The target is anaphase-promoting complex subunit 10 from Schizosaccharomyces pombe.

Target sequence: MAQIRQEALKKQKSETQKSTEGFVDIGNLAQWTCSSEKSGFPIRLVRDDNIDTYWQSDGSQPHTIHIKFVKRVSIKYVSMYLQYTLDESYTPSTLRISAGTGFQDLEIVTTVQVEEPTGWVHVPVGDFGRNGLLDVHLIQIKILANHQSGKDSHVRLIKIYAPEIEQPAIAVDEIPYTSLQFISRNQLR

Starting minibinder: QNKKKMSAAERRKKLEEMFKNFQDNYKKGTALLAEARKDPKYSKQLVEDLEDILIMIQSILSKGYDESFFSDDQQDILEQVKKIFDKLAALQ

Predicted complex (target, then binder):
């Protein structure tokens, strides 16, 4: 009764589109900055929903992208569209994701090795938070290495997934609203 | 070009020397990291910078060197190593 099928599903955790059902991309709520960008390839291209465009760095490694929300959000995935077959040595291979309320209190969430990606890479940052979600104001993506020892990096899209909230009527009512709030204990603003 | 009519043998020797330099810096940096993690005089940011640069060196070392290994691309990393090591030494 050990389930071979269950293990196969775990190995499929290379982050299919199904892993983002019930979540919505909230990247438009953030300010996006980066450590460097080549003329014609600015950071805003990671938000244009076009897999044929990309941000390109042009400064020193490590390359950084900062995603700052006006107020705290609770997120499940940081997702990046990476295409090794097109980008070759520009394709990130080692990524570090950090999160916090500002630059002074960034903490490492996870370090990810990405092997020859050909599409979406979904990093489940929520697994390092409370109740399957990570509370953040600021996300830092740091690119520490590229495939083939490349220097400059391409990233084609980035999305930040948070739970889809479908209860505006419940937000004015009180009944199930209260139970969700008891398990969410945030520090501080 | 101009000042460099390096033979293939000279180029290979230079690449070997740079790779050795990364190996030596990795060994030294790993020892410094172990010390820096224990001592609160080293800021969190400095410890993280050292961790980051060691990851970058490890990525270079894991590939090895061949004809595609370009010294100019890696020279910036060596300069960062020096800056970090200098900051650590100044706190001694």
């Amino acid at each position: 009764m050990a389930q071979i099928r269950q293990e196969a599903l775990k190995k499929q955790k290379s982050e299919t589109q199904k892993s983002t059902e019930g979540f919505v991309d909230i990247g438009n709520l953030a300010q996006w900055t980066c450590s460097s960008e080549k003329s014609g390839f600015p950071i805003r291209l990671v938000r244009d929903d076009n897999i044929d465009t990309y941000w390109q760095s042009d400064g020193s490694q490590p390359h950084t992208i900062h995603i700052k929300f006006v107020k705290r959000v609770s997120i499940k995935y940081v997702s990046m569209y990476l295409q090794y077959t097109l980008d070759e040595s520009y394709t990130p291979s080692t990524l570090r994701i950090s999160a916090g309320t500002g630059f002074q209190d960034l903490e490492i969430v996870t370090t990810v090795q990405v092997e020859e990606p050909t599409g979406w890479v979904h990093v489940p940052v929520g697994d390092f938070g409370r109740n399957g979600l990570l509370d953040v104001h600021l996300i830092q993506i740091k690119i520490l290495a590229n495939h083939q020892s490349g220097k400059d990096s391409h990233v084609r899209l980035i999305k930040i997934y948070a739970p889809e909230i479908e209860q505006p009527a419940i937000a004015v009512d009180e009944i199930p609203y209260t139970s969700l709030q008891f398990i969410s204990r945030n520090q501080l603003r | 070009q101009n000042k460099k009519k390096m033979s293939a043998a000279e180029r290979r020797k230079k690449l070997e020397e740079m790779f050795k330099n990364f190996q030596d810096n990795y060994k030294k940096g790993t020892a410094l990291l172990a010390e820096a993690r224990k001592d609160p005089k080293y800021s969190k940011q400095l410890v993280e910078d050292l961790e980051d640069i060691l990851i970058m060196i490890q990525s270079i070392l894991s590939k090895g060197y061949d004809e595609s290994f370009f010294s100019d691309d890696q020279q910036d990393i060596l300069e960062q190593v020096k800056k970090i090591f200098d900051k650590l030494a100044a706190l001694q």

Every structure and outcome here is computed, so experiments might tell a different story.

We begin in the binder's second helix, with phenylalanine in place of Ser59 and histidine in place of Lys63. The serine grazes target Ala145, and the lysine rests against target Gln148. What this pair does, basically, is cut predicted binding sharply, so we keep the starting design. No reliable docked arrangement emerges. Perhaps the phenylalanine ring is too bulky, but either replacement could be responsible.

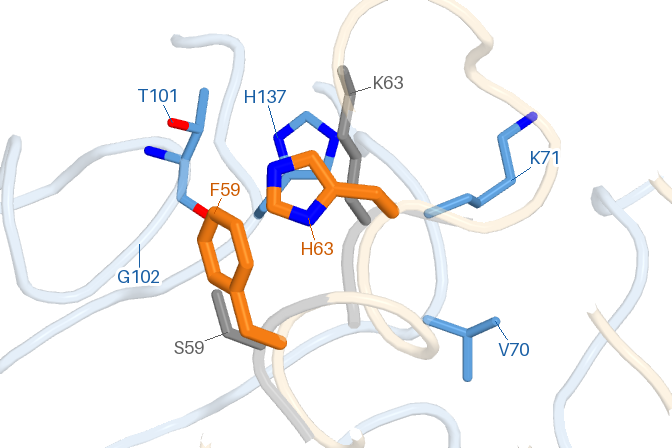
Phe59 and His63 near target Val70, Lys71 and His137, with the old binder laid onto the new pose, old side chains gray, new ones orange and target residues blue. Throughout, dashed lines are the polar contacts of just the one model drawn; the description keeps to bonds found in a majority of the models.

Now take asparagine in place of Asp73, a third-helix residue that just brushes target Lys151. With this on the binder, predicted binding is up, and we have a new best design so far. Asn73 hydrogen-bonds to target Gln61 and leans on Lys151, although binder Lys63 leaves target Gln148. An amide can donate hydrogen bonds as well as accept them, which may suit this spot.

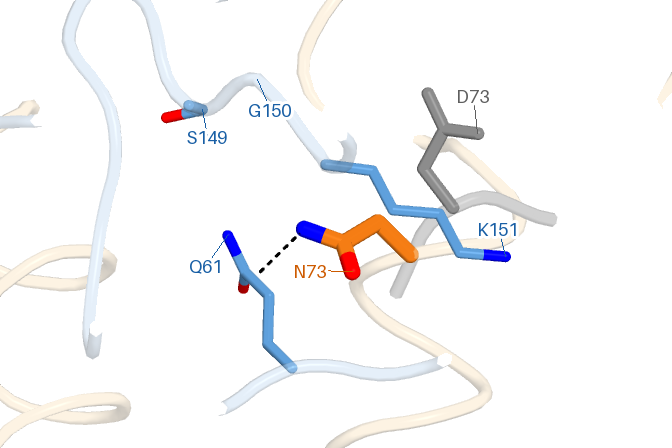
Asparagine in place of Asp73, beside target Gln61 and Lys151.

Next come leucine in place of Ile60 and alanine in place of Ser62, second-helix positions with no lasting target contact. Their status: predicted affinity about unchanged, so neither stays. Leu60 skims target Ser149, binder Glu48 pairs with target Lys142, and binder Lys63 meets target Gln148 and Ser149. Extra contacts, you see, need not improve a design.

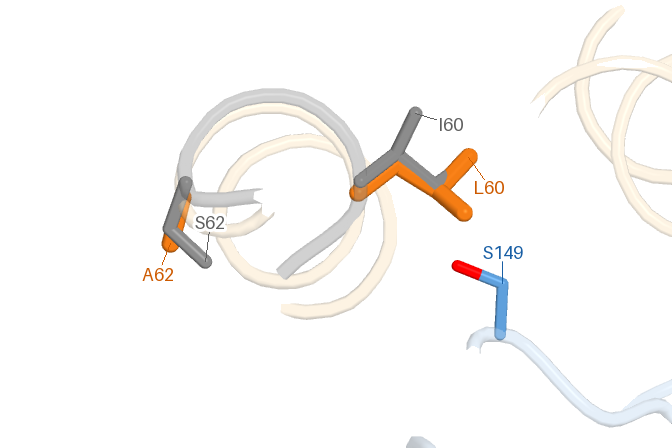
Leucine in place of Ile60 and alanine in place of Ser62, with target Ser149.

On the same helix, we try aspartate in place of Glu51, which lightly touches target Arg96 and Ile108. The computed verdict is beneficial, and we carry it forward. Asp51 makes a salt bridge with Arg96, on a target strand. The shorter side chain plausibly holds its charge in position with less flexibility to lose.

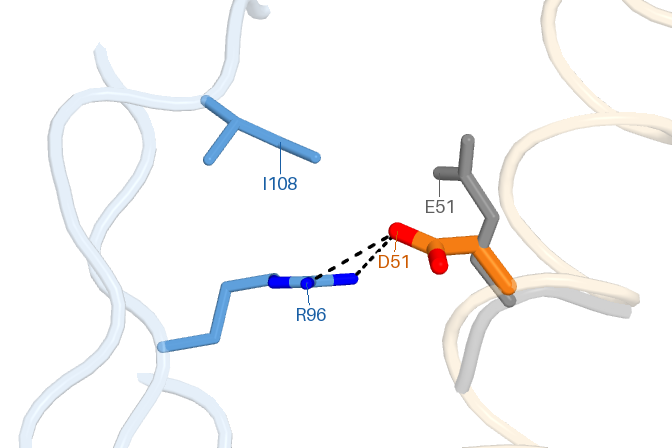
Aspartate in place of Glu51, with target Arg96 and Ile108.

What about valine in place of Ala36, in the first helix, with no consistent target partner? What it does, basically, is leave predicted binding as it was, and we keep alanine. Valine finds no partner either, which is probably why.

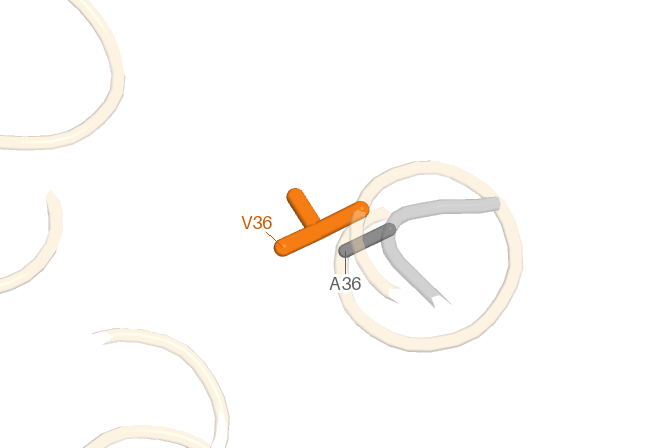
Valine in place of Ala36, with no target residue near enough to draw.

Consider glutamate in place of Lys63, which by now lies against target Ser149. Modelled binding is flat against the best design so far, so lysine stays. The glutamate only skims the target from Asn146 to Ser149, suggesting that charge matters little here.

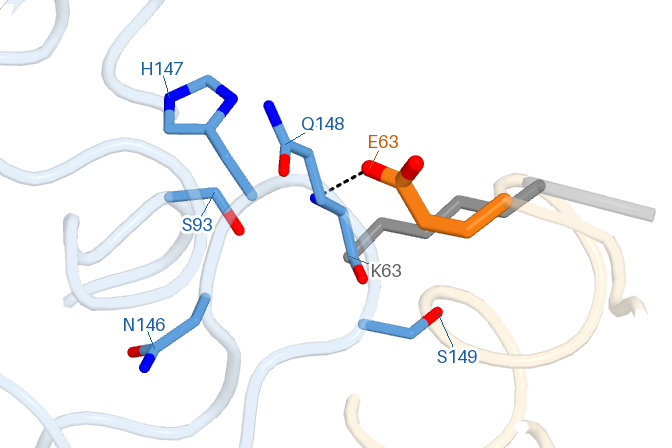
Glutamate in place of Lys63, near target Asn146 through Ser149.

The next design combines glutamate in place of Lys63 with leucine in place of Tyr65, in a loop, and threonine in place of Val81, in the third helix. Of the old residues, only the lysine has a steady partner, target Ser149. The trio's status: predicted affinity slightly improved, and all three are kept. Glu63 now rests on target Gln148, while the other two make no lasting contact. Glutamate alone made no difference, so the gain may come from its companions or from the combination.

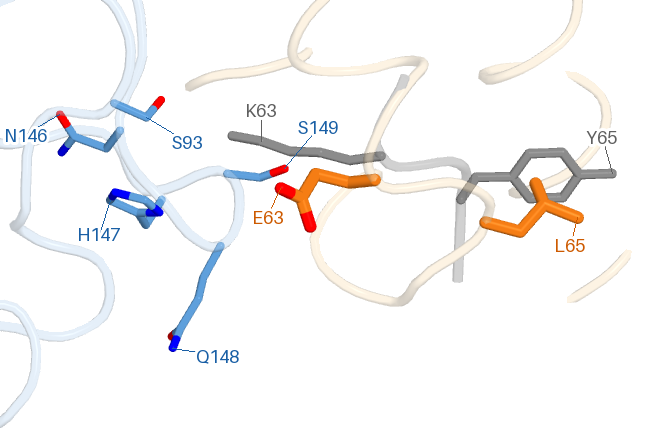
Glutamate in place of Lys63 and leucine in place of Tyr65, with target Gln148 and Ser149.

Suppose we now put lysine in place of Glu63, the residue resting on target Gln148. The predicted verdict is inconsequential, and glutamate remains. Lysine merely grazes that stretch. Elsewhere, binder Tyr26 meets target Ala2 and Gln3, binder Arg37 nears the like-charged target Arg5, and binder Asp76 loses its hydrogen bond to target Ser60. Again, position 63 seems to accept either charge.

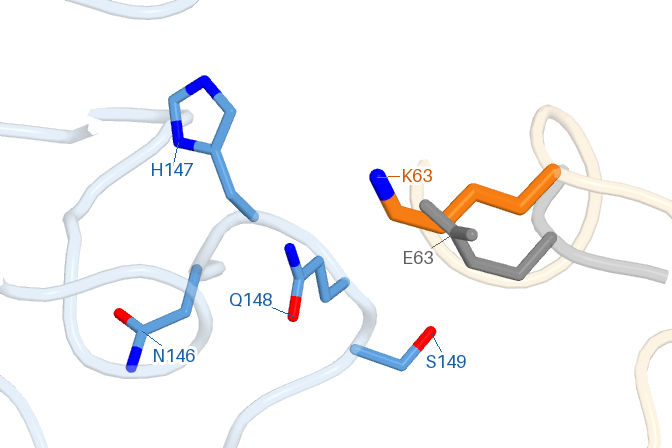
Lysine in place of Glu63, near target Asn146 through Ser149.

Here we have glutamate in place of Leu46, in the second helix, and lysine in place of Gln80, in the third. The leucine has no steady partner, while the glutamine hydrogen-bonds to the backbone of target Gln61. What they do, basically, is leave expected binding where it was, so we pass on both. Lys80 keeps that bond and adds one to target Ser60. Binder Asp76 trades Ser60 for a salt bridge with target Lys151, and binder Asn73 bonds to the backbone of target Ser149. The polar contacts seem to reshuffle without net profit.

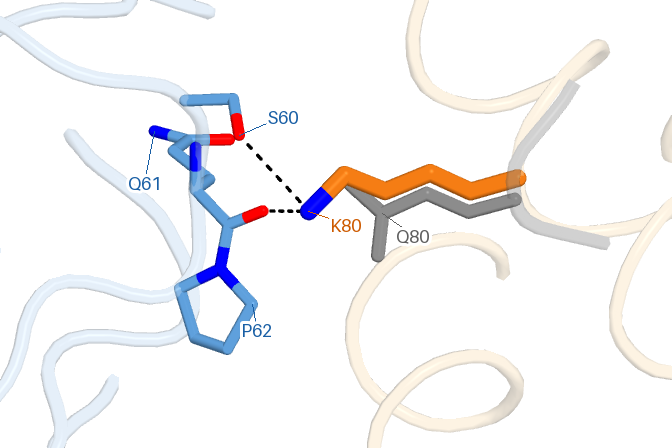
Lysine in place of Gln80, with target Ser60, Gln61 and Pro62.

We move to proline in place of Ala8 and lysine in place of Glu16, both in the first helix, plus alanine in place of Gln74, in the third. Only the glutamine has even a faint contact, with target Ser149. With these on the binder, predicted binding is level, and none is adopted. The new residues make no steady target contact, which may explain it, although binder Asp72 picks up target Leu188 and binder Asp76 pairs with target Lys151.

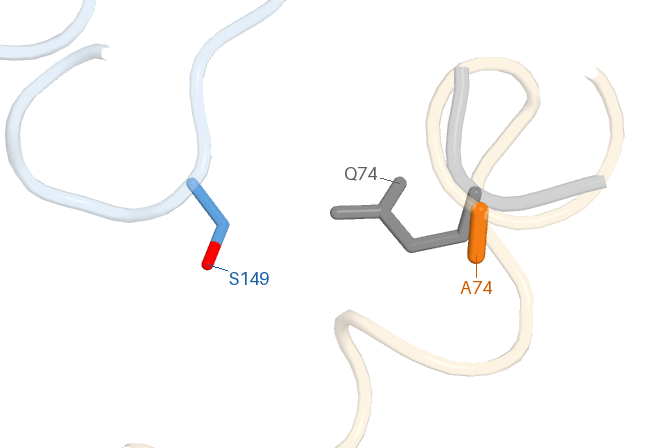
Alanine in place of Gln74, with target Ser149.

Now picture tryptophan in place of Asp52. This second-helix aspartate forms salt bridges with target Arg96 and Lys142 and sits against target Leu144. The status here: predicted affinity greatly diminished, so aspartate stays. The binder can no longer be placed with confidence. A large neutral ring probably forfeits both charge pairings and crowds the site.

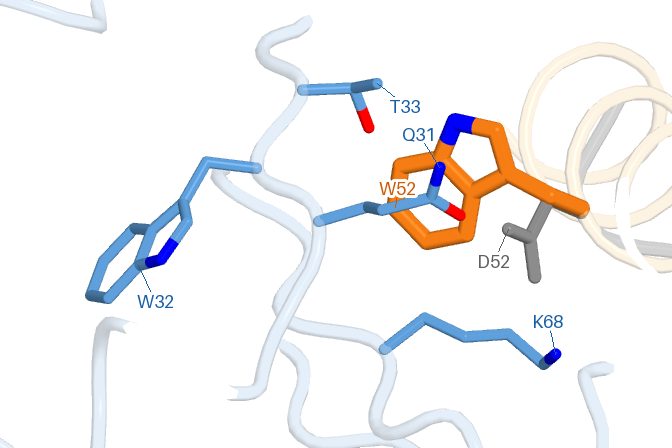
Tryptophan in place of Asp52, with target Gln31, Trp32, Thr33 and Lys68, and the old binder laid onto the new pose.

Another design has tyrosine in place of Asp52 and asparagine in place of Ser59. The aspartate has those same partners, and the serine brushes target Ser93, Ala145 and Asn146. The computed verdict is strongly detrimental, and we discard both. How the binder would sit is again uncertain. Losing the aspartate is the likely cause, though asparagine may contribute.

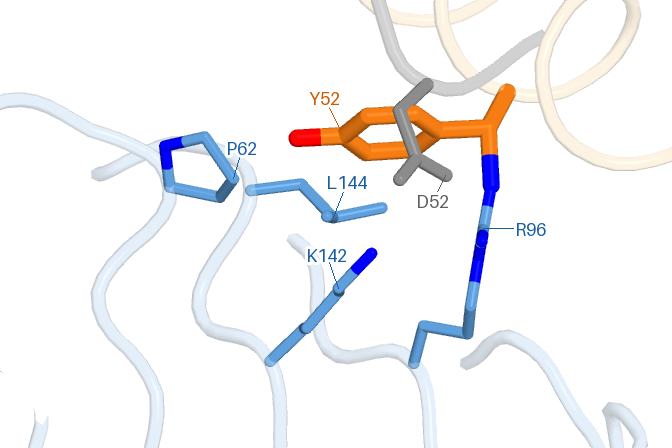
Tyrosine in place of Asp52, with target Arg96, Lys142 and Leu144.

Let's try arginine in place of Gln80, which bonds to the backbone of target Gln61. What arginine does, basically, is reduce predicted binding slightly, so glutamine stays. That bond survives, but binder Asp52 loses its bridge to target Arg96. Binder Lys44 also loses its bridge to target Glu107, and its backbone bond moves from target Leu106 to Gln104. The longer side chain may nudge the binder out of register.

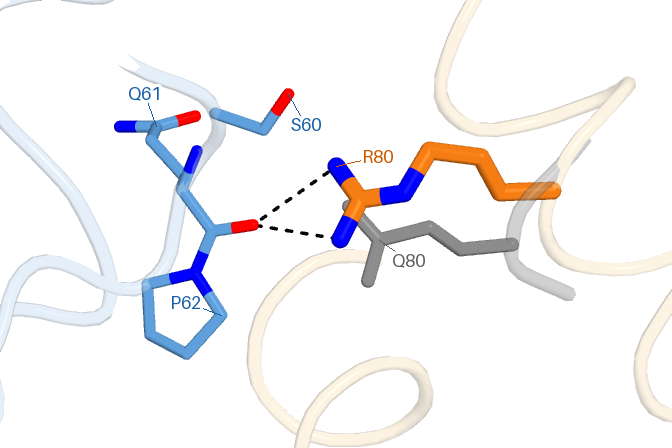
Arginine in place of Gln80, with target Ser60, Gln61 and Pro62.

Next we put glutamate in place of Asp51, lysine in place of Glu63 and aspartate in place of Asn73. On the target, the first outgoing residue pairs with Arg96, the second touches Gln148, and the third meets Gln61 and Lys151. Predicted binding is far down against the best design so far, which stands. Yet Glu51 bridges to Arg96, Lys63 rests on target Ser149, and Asp73 bridges to Lys151. Missing are the hydrogen bonds from position 73 to Gln61 and from binder Asp76 to target Ser60. Those losses may matter, but we cannot single out one replacement.

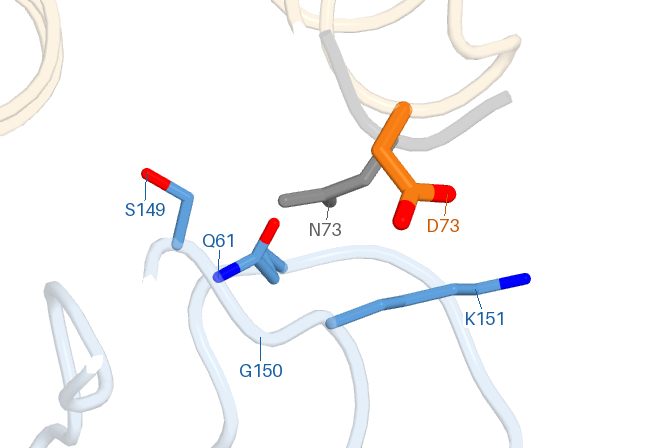
Aspartate in place of Asn73, beside target Gln61 and Lys151.

Take alanine in place of Ser59, with glutamate in place of Lys87 and phenylalanine in place of Leu88. The serine grazes target Ser93, Ala145 and Asn146, and the two third-helix residues have no steady partners. Their status: predicted affinity retained, with nothing carried forward. Only Ala59 reaches the target, faintly, at Ala145, so the interface probably changes little.

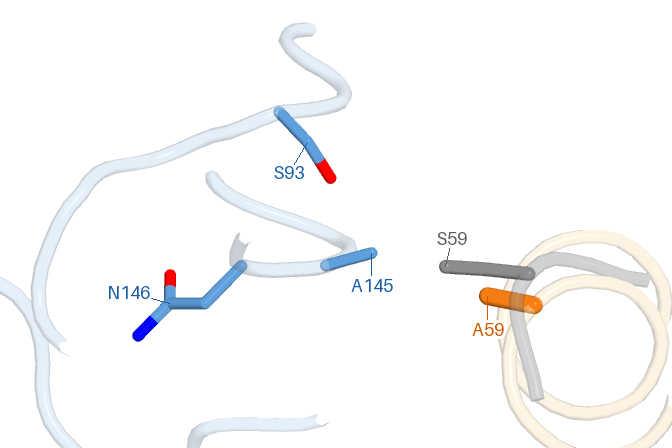
Alanine in place of Ser59, with target Ser93, Ala145 and Asn146.

Now pair alanine in place of Ser59 with aspartate in place of Asn25. The serine has the same light contacts, and the first-helix asparagine has none that last. The predicted verdict is slightly beneficial, and both stay. Ala59 again brushes target Ala145, and Asp25 finds no partner. The contacts don't explain this gain, and neither replacement is tested alone.

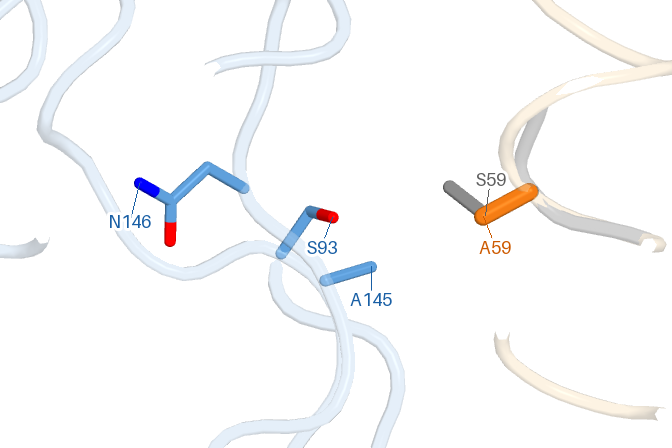
Alanine in place of Ser59 in this design, near target Ser93, Ala145 and Asn146.

That gives us the overall best, carrying Asp25, Asp51, Ala59, Glu63, Leu65, Asn73 and Thr81. It is predicted to bind far better than the start, with a confidently modelled interface.

Final sequence: QNKKKMSAAERRKKLEEMFKNFQDDYKKGTALLAEARKDPKYSKQLVEDLDDILIMIQAILSEGLDESFFSDNQQDILEQTKKIFDKLAALQ

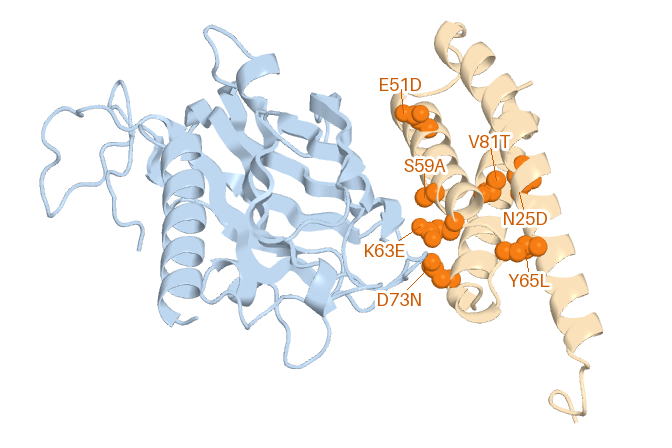
The whole final complex, with the target pale blue, the binder pale orange and side chains that differ from the start as orange spheres.

So what does this target want? The predictions favor short acidic side chains facing its basic strand residues: binder Asp51 against Arg96, and binder Asp52 against Arg96 and Lys142. Beside them, the binder's hydrophobic Ile55 and Met56 cover target Leu144, its positive Lys44 pairs with target Glu107, and its Phe69 lies on target Gln148 and Ser149. Those four are never replaced, so their importance is inferred from the structure alone.

Around target Gln61, the predictions favor neutral amides, binder Asn73 and Gln80, though lysine appears tolerated at 80. Binder position 63 takes either charge, and 59 seems safest kept small, although larger residues there appear only alongside other replacements. The predictions argue against aromatic rings at 52, against restoring the starting residues at 51, 63 and 73 together, and, more mildly, against arginine at 80.